The target is integration host factor subunit beta from Alphaproteobacteria.

Target sequence: MTKSELIAQLAAENPHLRQQDIDLIVATIFEEVTAALARGQRVELRGFGAFSTKRRDPRLGRNPRTGEAVEVSAKAVPYFKPGKELRERVNEGTKPRPAAARRAAVPA

Starting minibinder sequence: SKEEVEREEEEVAAAISEIMNRAAARQGRPGEPFEFRFEFEEDDSPETRRRILEEFLRTMTREGIRALEAQ

Predicted structure:
Amino acid sequence: MTKSELIAQLAAENPHLRQQDIDLIVATIFEEVTAALARGQRVELRGFGAFSTKRRDPRLGRNPRTGEAVEVSAKAVPYFKPGKELRERVNEGTKPRPAAARRAAVPA
Amino acid sequence: SKEEVEREEEEVAAAISEIMNRAAARQGRPGEPFEFRFEFEEDDSPETRRRILEEFLRTMTREGIRALEAQ
Repeated sequence: MTKSELIAQLAAENPHLRQQDIDLIVATIFEEVTAALARGQRVELRGFGAFSTKRRDPRLGRNPRTGEAVEVSAKAVPYFKPGKELRERVNEGTKPRPAAARRAAVPA
Repeated sequence: SKEEVEREEEEVAAAISEIMNRAAARQGRPGEPFEFRFEFEEDDSPETRRRILEEFLRTMTREGIRALEAQ
């Protein structure tokens, strides 16, 4: 999915917004996240998950014998880790209705 | 469809990487490109991962709208 396709999908889910509005919205939120991660900070969104960075050592799966590189240098890799509450929330949409509908759900 | 979800995850991650790289450039932080990743649990089913991707996009849009309205 390209950036443009992501923007189009978000625009389709928010039909009252123009694509320029979606562009600005996406840029706004990710500028804040990007700045925090660039400072080595963690951004935690309660009930959702966390953005953070890991430093990847300059290692590679490439073989030094071939002299091929290697160019996988050390860098900060940003990632989002979904939290438990987010995973539970998205799984509610796949389970039977709440207890009023029937079985208490999956004990898991 | 497991392969479809993995492809969608990679595509969403690539799109986010592009957005973050552009934001970093605007902030005067040109450097090595970000390679954004999702870190799912190993036992997250493909359907769970797909739903997380959708909810992630919705949540980021909602938070961005809220931030703009607060300005």

All structures and binding outcomes here are computed predictions, not measurements.

The first step makes the substitutions E32D and E35L in the starting design, our initial baseline. In comparison to that baseline, the binder carrying them shows essentially no change in predicted affinity. Binder loop residue E35 has salt bridges to target R56 and K75, whereas leucine only grazes target V77 and P78. Meanwhile, the binder's new D32 pairs with target K75, which may offset the loss. Neither substitution is kept.

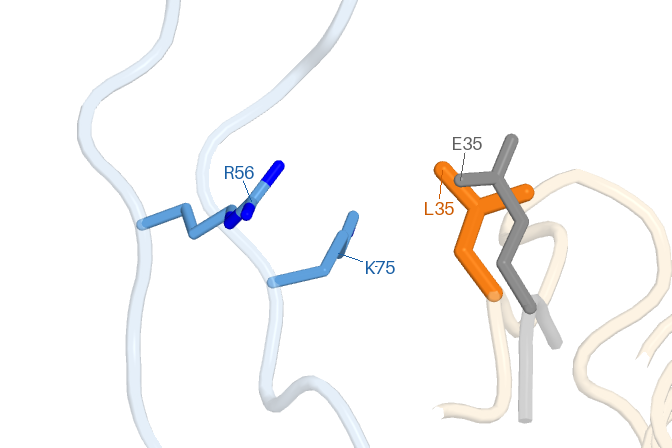
E35L beside target R56 and K75, with the old side chain gray, the new one orange and target residues blue. Each close-up shows one of several predicted models, with close polar atoms joined by dashes; only those that persist from model to model count as bonds in the text.

In the presence of Q27N and E39K, predicted binding appears unaffected. Shortening Q27, in the binder's first helix, removes a hydrogen bond to the backbone of target E31. On the binder's strand, K39 gives up the salt bridge to target K54 but still pairs with the backbone of target F80. Backbone pairing needs no particular side-chain charge, which may explain the tolerance. The baseline stands.

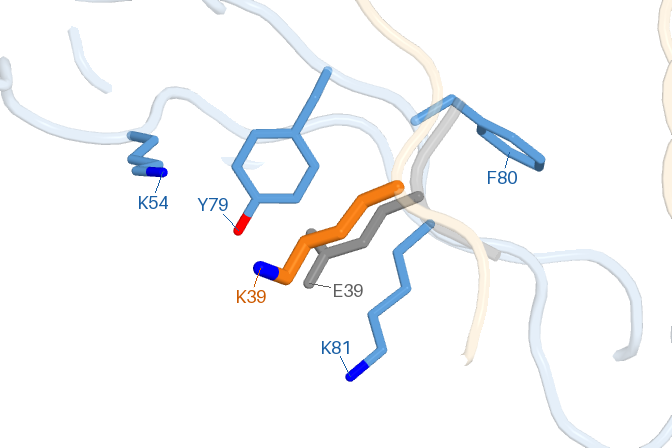
E39K with target K54, Y79, F80 and K81.

Put simply, F34P and F38H are predicted to make this binder stick far less tightly. In the baseline, binder loop residue F34 rests on target T34 and P78, and strand residue F38 on target F80. The variant has no reliably modelled position, so its contacts are unknown. Proline restricts the backbone and histidine is more polar than phenylalanine; either could unsettle this stretch. Both are discarded.

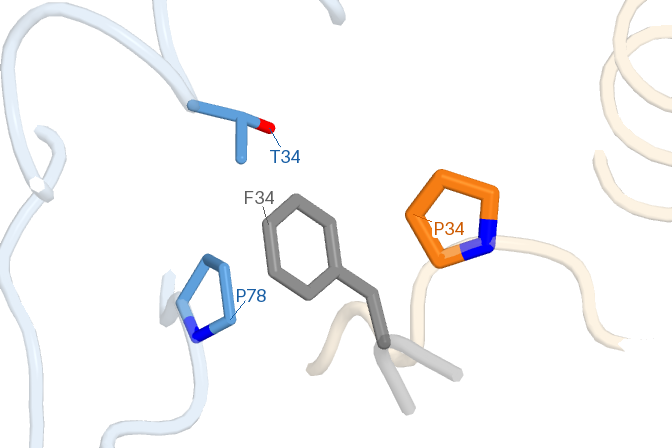
F34P with target T34 and P78.

The next step, I16V with E47N, is computed to be binding-neutral. Valine is one carbon smaller than isoleucine, yet still reaches target F30 from the first helix. Binder E47, in the second helix, only brushes target T94, so probably little is lost when asparagine makes no lasting contact. The baseline is unchanged.

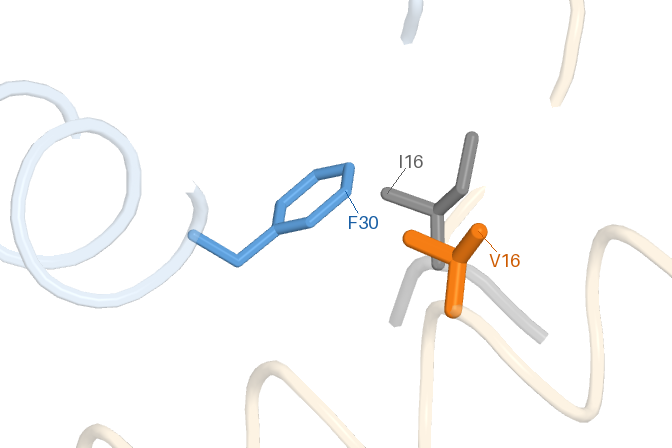
I16V beside target F30.

When D44K and L68I are introduced into the baseline, predicted binding declines. Reversing the charge of binder loop residue D44 removes its salt bridge with target R87, and nearby binder T48 and R51 lose hydrogen bonds to target N91 and V90. Near the end of the second helix, I68 keeps target L24 and I25 but misses T28. Either substitution could be responsible, and neither is kept.

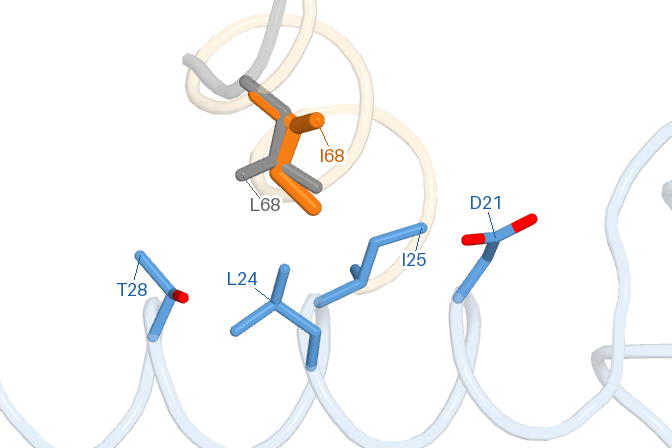
L68I with target D21, L24, I25 and T28.

Compared with the baseline, the binder carrying R22Q and F56K shows a large loss of predicted affinity. No dependable complex emerges, so only the old contacts can guide us. Binder F56 extends from the second helix into target F30, F48, F51 and F80, and burying a charged lysine among those rings should be costly. That seems a likelier cause than R22Q, which removes a positive charge near target K3. The pair is dropped.

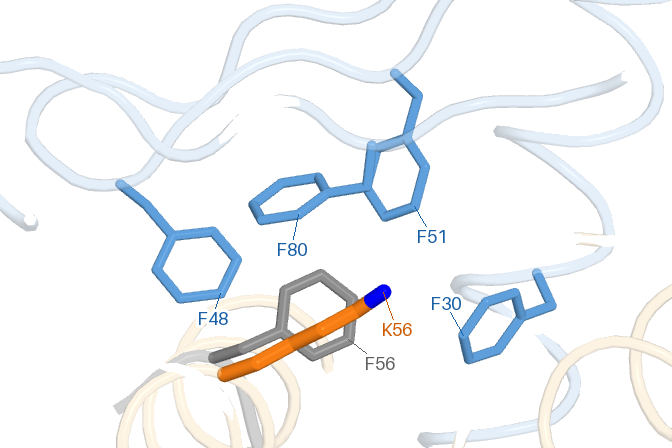
F56K with target F30, F48, F51 and F80.

With R22E and I65R present, predicted binding appears greatly enhanced. On the first helix, R22 holds a positive charge close to target K3; glutamate turns that repulsion into a salt bridge, and binder E18 gains a hydrogen bond to the same lysine's backbone. On the second helix, R65 lies against target L17 and I25 as isoleucine does. The charge reversal is the more persuasive explanation, though it is not tested alone. Both substitutions enter the baseline.

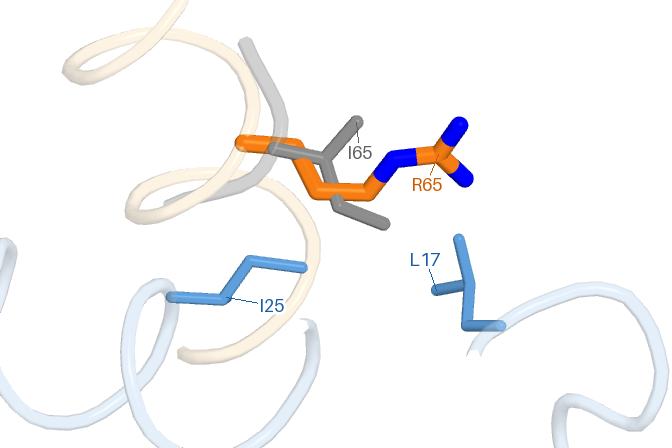
I65R with target L17 and I25.

R65W and L68Y are expected to make the binder stick much less tightly. In the baseline, these second-helix positions cover target L17, L24, I25 and T28. Neither aromatic replacement holds a lasting contact, and binder E63 also leaves target I29. The rings may be too bulky for this end of the helix to settle against the target, so a larger side chain need not bury more surface. The baseline stays.

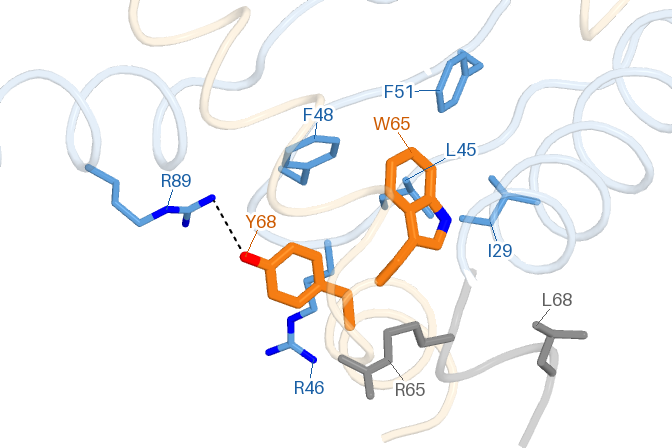
L68Y and R65W, with the old binder laid onto the new pose, and target I29, L45, R46, F48, F51 and R89.

Together, M20L and Q27N are a predicted loss for binding. Binder M20, in the first helix, touches target T34 and P78; branched leucine keeps P78 but trades T34 for F30. Binder N27 loses glutamine's hold on target E31 and A35. Since Q27N was tolerated in an earlier pair, suspicion leans toward leucine or the combination. Neither is carried forward.

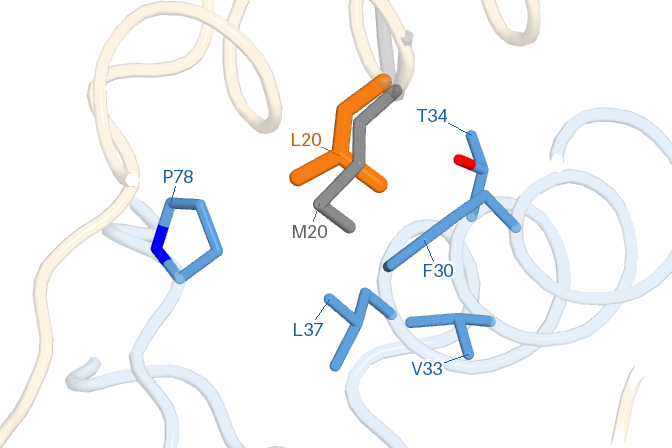
M20L with target F30, V33, T34, L37 and P78.

When E35Y and F56I go into the baseline, modelled binding declines sharply. Binder I56 still meets target F48 and F80 but loses F30 and F51, while Y35 gives up a salt bridge to target K75. The binder coped without E35 in the first step, which points toward position 56: isoleucine is hydrophobic, but probably cannot fill the space a ring occupies. Both are set aside.

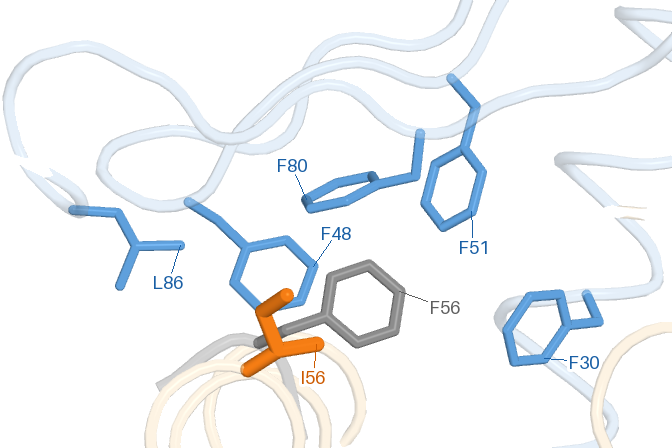
F56I with target F30, F48, F51, F80 and L86.

Relative to the baseline, the binder carrying E8Y and T59E shows a gain in predicted affinity. Early in the first helix, E8 has no stable partner, whereas tyrosine lies against target M1 and hydrogen-bonds to target Q9, using both its ring and its hydroxyl. In the second helix, E59 preserves threonine's contact with target F48 and adds a salt bridge to target R97. Either or both may help, and the pair joins the baseline.

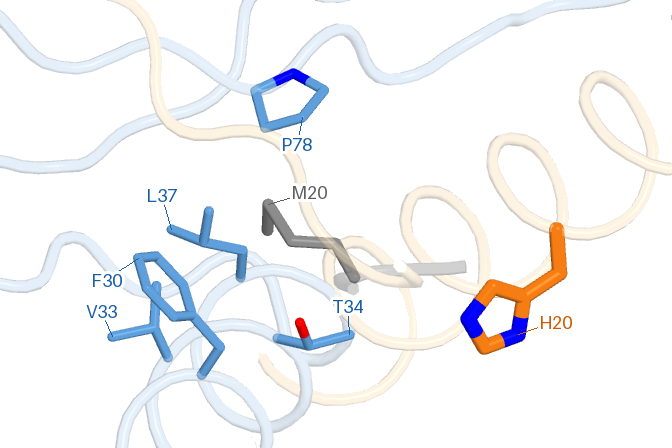
M20H, with the variant laid onto the earlier design's pose, and target F30, V33, T34, L37 and P78.

That M20H substitution belongs to the step just before E8Y and T59E, where it is paired with R26Y, and predicted binding appears greatly diminished against the baseline of that time. The variant cannot be placed reliably on the target. Histidine brings a polar ring to the spot where methionine meets target T34 and P78, and tyrosine cannot reproduce the salt bridge from binder R26 to target E31. Either could loosen the first helix, and neither is kept, so the baseline going forward carries R22E, I65R, E8Y and T59E.

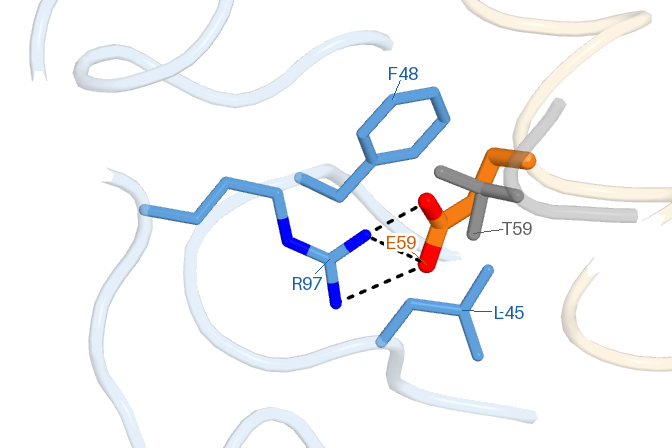
T59E with target L45, F48 and R97.

Put simply, G31N and F34I are predicted to make the binder stick more tightly. Both lie in the loop after the first helix. Position 31 has no lasting target contact before or after, and I34 retains target P78 while losing target T34. Binder R29 also leaves target A38. These contacts do not explain the improvement. Both substitutions become part of the baseline.

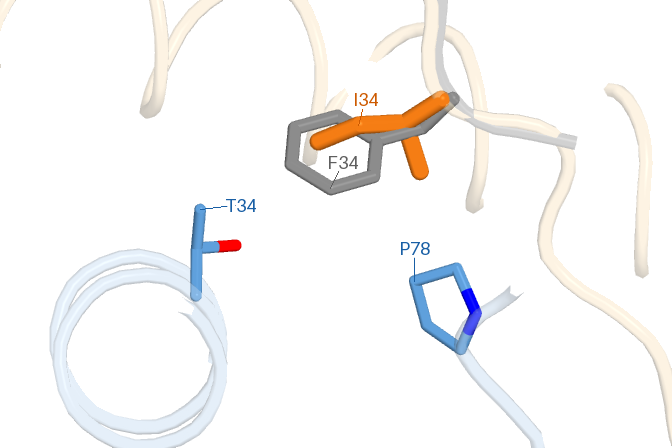
F34I with target T34 and P78.

The pair I19M and M60R is a large computed loss for binding. On the first helix, M19 keeps target K3, V26 and F30 and adds L6, but binder Y8 and E18 lose their hydrogen bonds to the target. On the second, R60 stays against target I29 and F30 and bonds to the I29 backbone, yet loses target F51. A charge beside the aromatic cluster may be costly, as may a disturbed first helix. The baseline is retained.

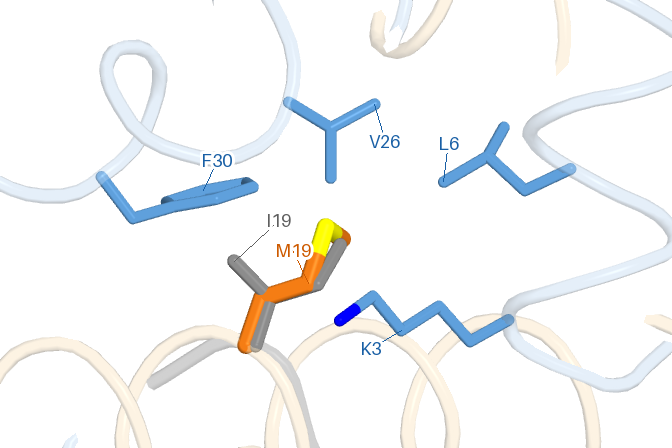
I19M with target K3, L6, V26 and F30.

When E11R and F56T are introduced, predicted binding declines. Small, polar threonine keeps only target F80 from the cluster around binder F56, and neighbouring binder E55 loses target F48. On the first helix, R11 stays on target M1 and adds a salt bridge to target E5. That new pairing might explain why the loss is milder than in the earlier steps that replace F56. Neither substitution is adopted.

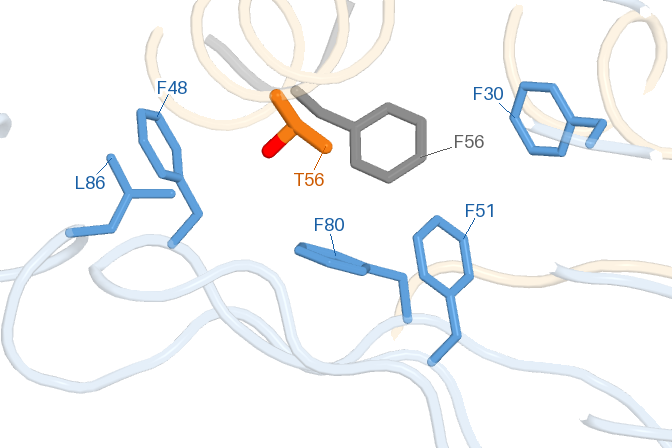
F56T with target F30, F48, F51, F80 and L86.

Against the baseline, the binder carrying E35L and R65Q shows about the same predicted affinity. Binder L35 again gives up the salt bridge to target R56, and Q65 touches target I25 just as arginine does. Position 65 therefore seems not to need a positive charge, which supports reading R22E as the main source of the gain it shared with I65R. The baseline does not change.

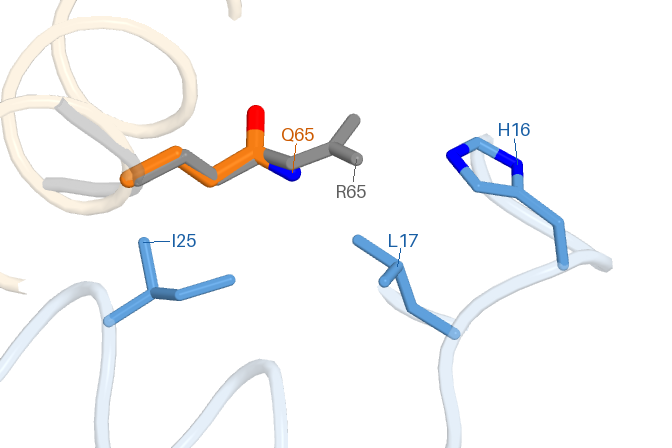
R65Q with target H16, L17 and I25.

In the presence of F38Y and E39K, modelled binding appears unaffected. On the binder's strand, Y38 keeps a ring against target F80. Binder K39 again loses the salt bridge to target K54 while preserving the backbone pairing, and binder D43 picks up a salt bridge to target R87. The strand seems tolerant when its ring contact and backbone bonds survive. These substitutions are not kept.

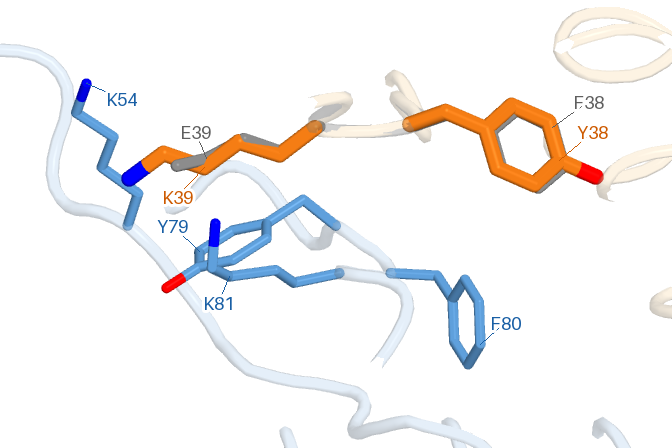
E39K and F38Y with target K54, Y79, F80 and K81.

F56V and R65L are predicted to make the binder stick far less tightly. Binder L65 maintains the contact with target I25, but V56 reaches only target F80, losing F30, F48 and F51. An underfilled aromatic pocket is the likeliest reading, consistent with the isoleucine and threonine variants. The baseline remains in place.

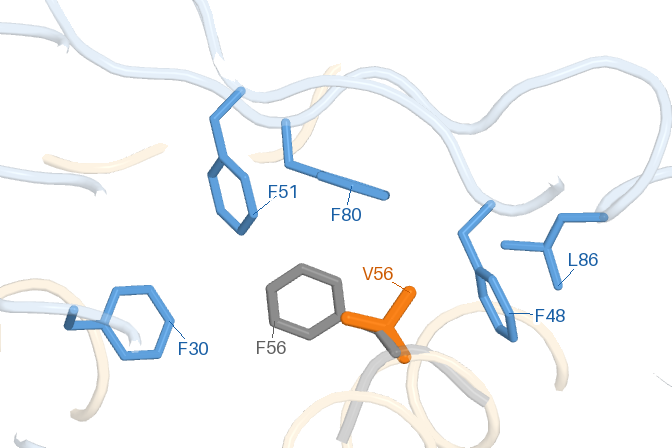
F56V with target F30, F48, F51, F80 and L86.

I16V with D44R is a loss for predicted binding. Binder V16 still touches target F30, whereas R44 loses the salt bridge to target R87 and finds no stable partner. Binder Y8 and I52 also slip off target M1 and L86, respectively. Because I16V was tolerated earlier and the step with D44K also fell back, a positive charge at position 44 is the likelier cause. Neither is kept.

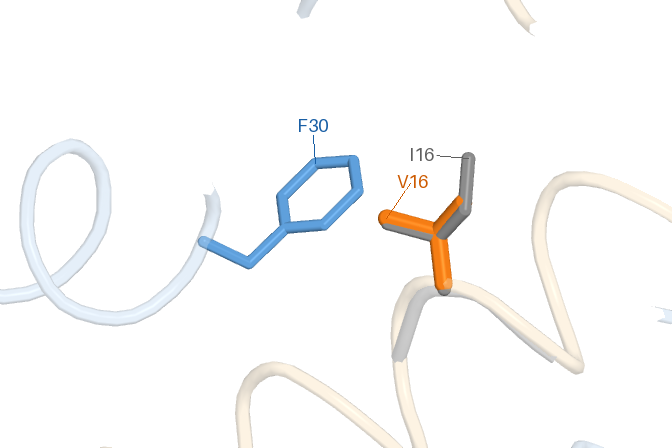
I16V next to target F30.

The best design overall carries E8Y, R22E, G31N, F34I, T59E and I65R, and is predicted to bind far better than the starting design.

Final sequence: SKEEVERYEEEVAAAISEIMNEAAARQGRPNEPIEFRFEFEEDDSPETRRRILEEFLREMTREGRRALEAQ

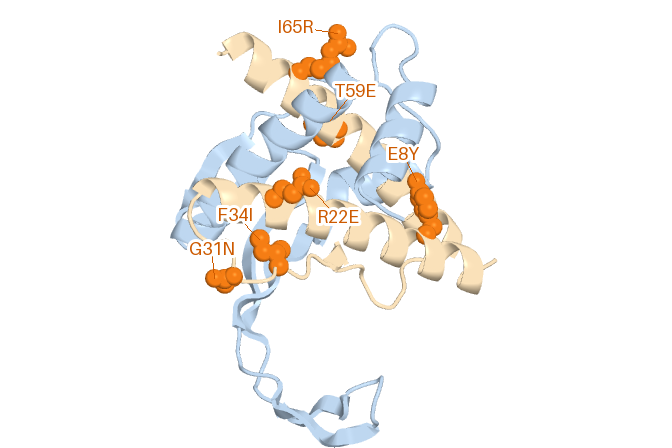
The whole final complex, with the target pale blue, the binder pale orange and side chains that differ from the start as orange spheres.

The predictions favor a hydrophobic core against target F30, F48, F51 and F80, although the paired substitutions make each single-position lesson an inference. The clearest preference is for phenylalanine at binder position 56: every step placing a smaller or charged residue there loses ground. Binder I16, I19, M20, F36 and M60 complete this core. Valine seems tolerable at 16, but the favored designs keep methionine at 20 and 60. Alongside, binder residues 37 to 39 form a strand paired with the backbone of target P78 and F80, with phenylalanine or tyrosine suiting position 38.

Around the core, the predictions favor complementary charges: an acid at binder 22 for target K3, an acid at binder 44 for target R87, and probably arginine at binder 26 for target E31. Binder Y8 and E59 accompany a gain, though the latter's salt bridge to target R97 is absent from the final model; binder N31 and I34 accompany another for unclear reasons. Charge appears to matter less at binder 35, 39 and 65. The things to avoid in the binder are positive charge at 22 or 44, charged or polar groups in the core, proline at 34 together with histidine at 38, and bulky rings at both 65 and 68.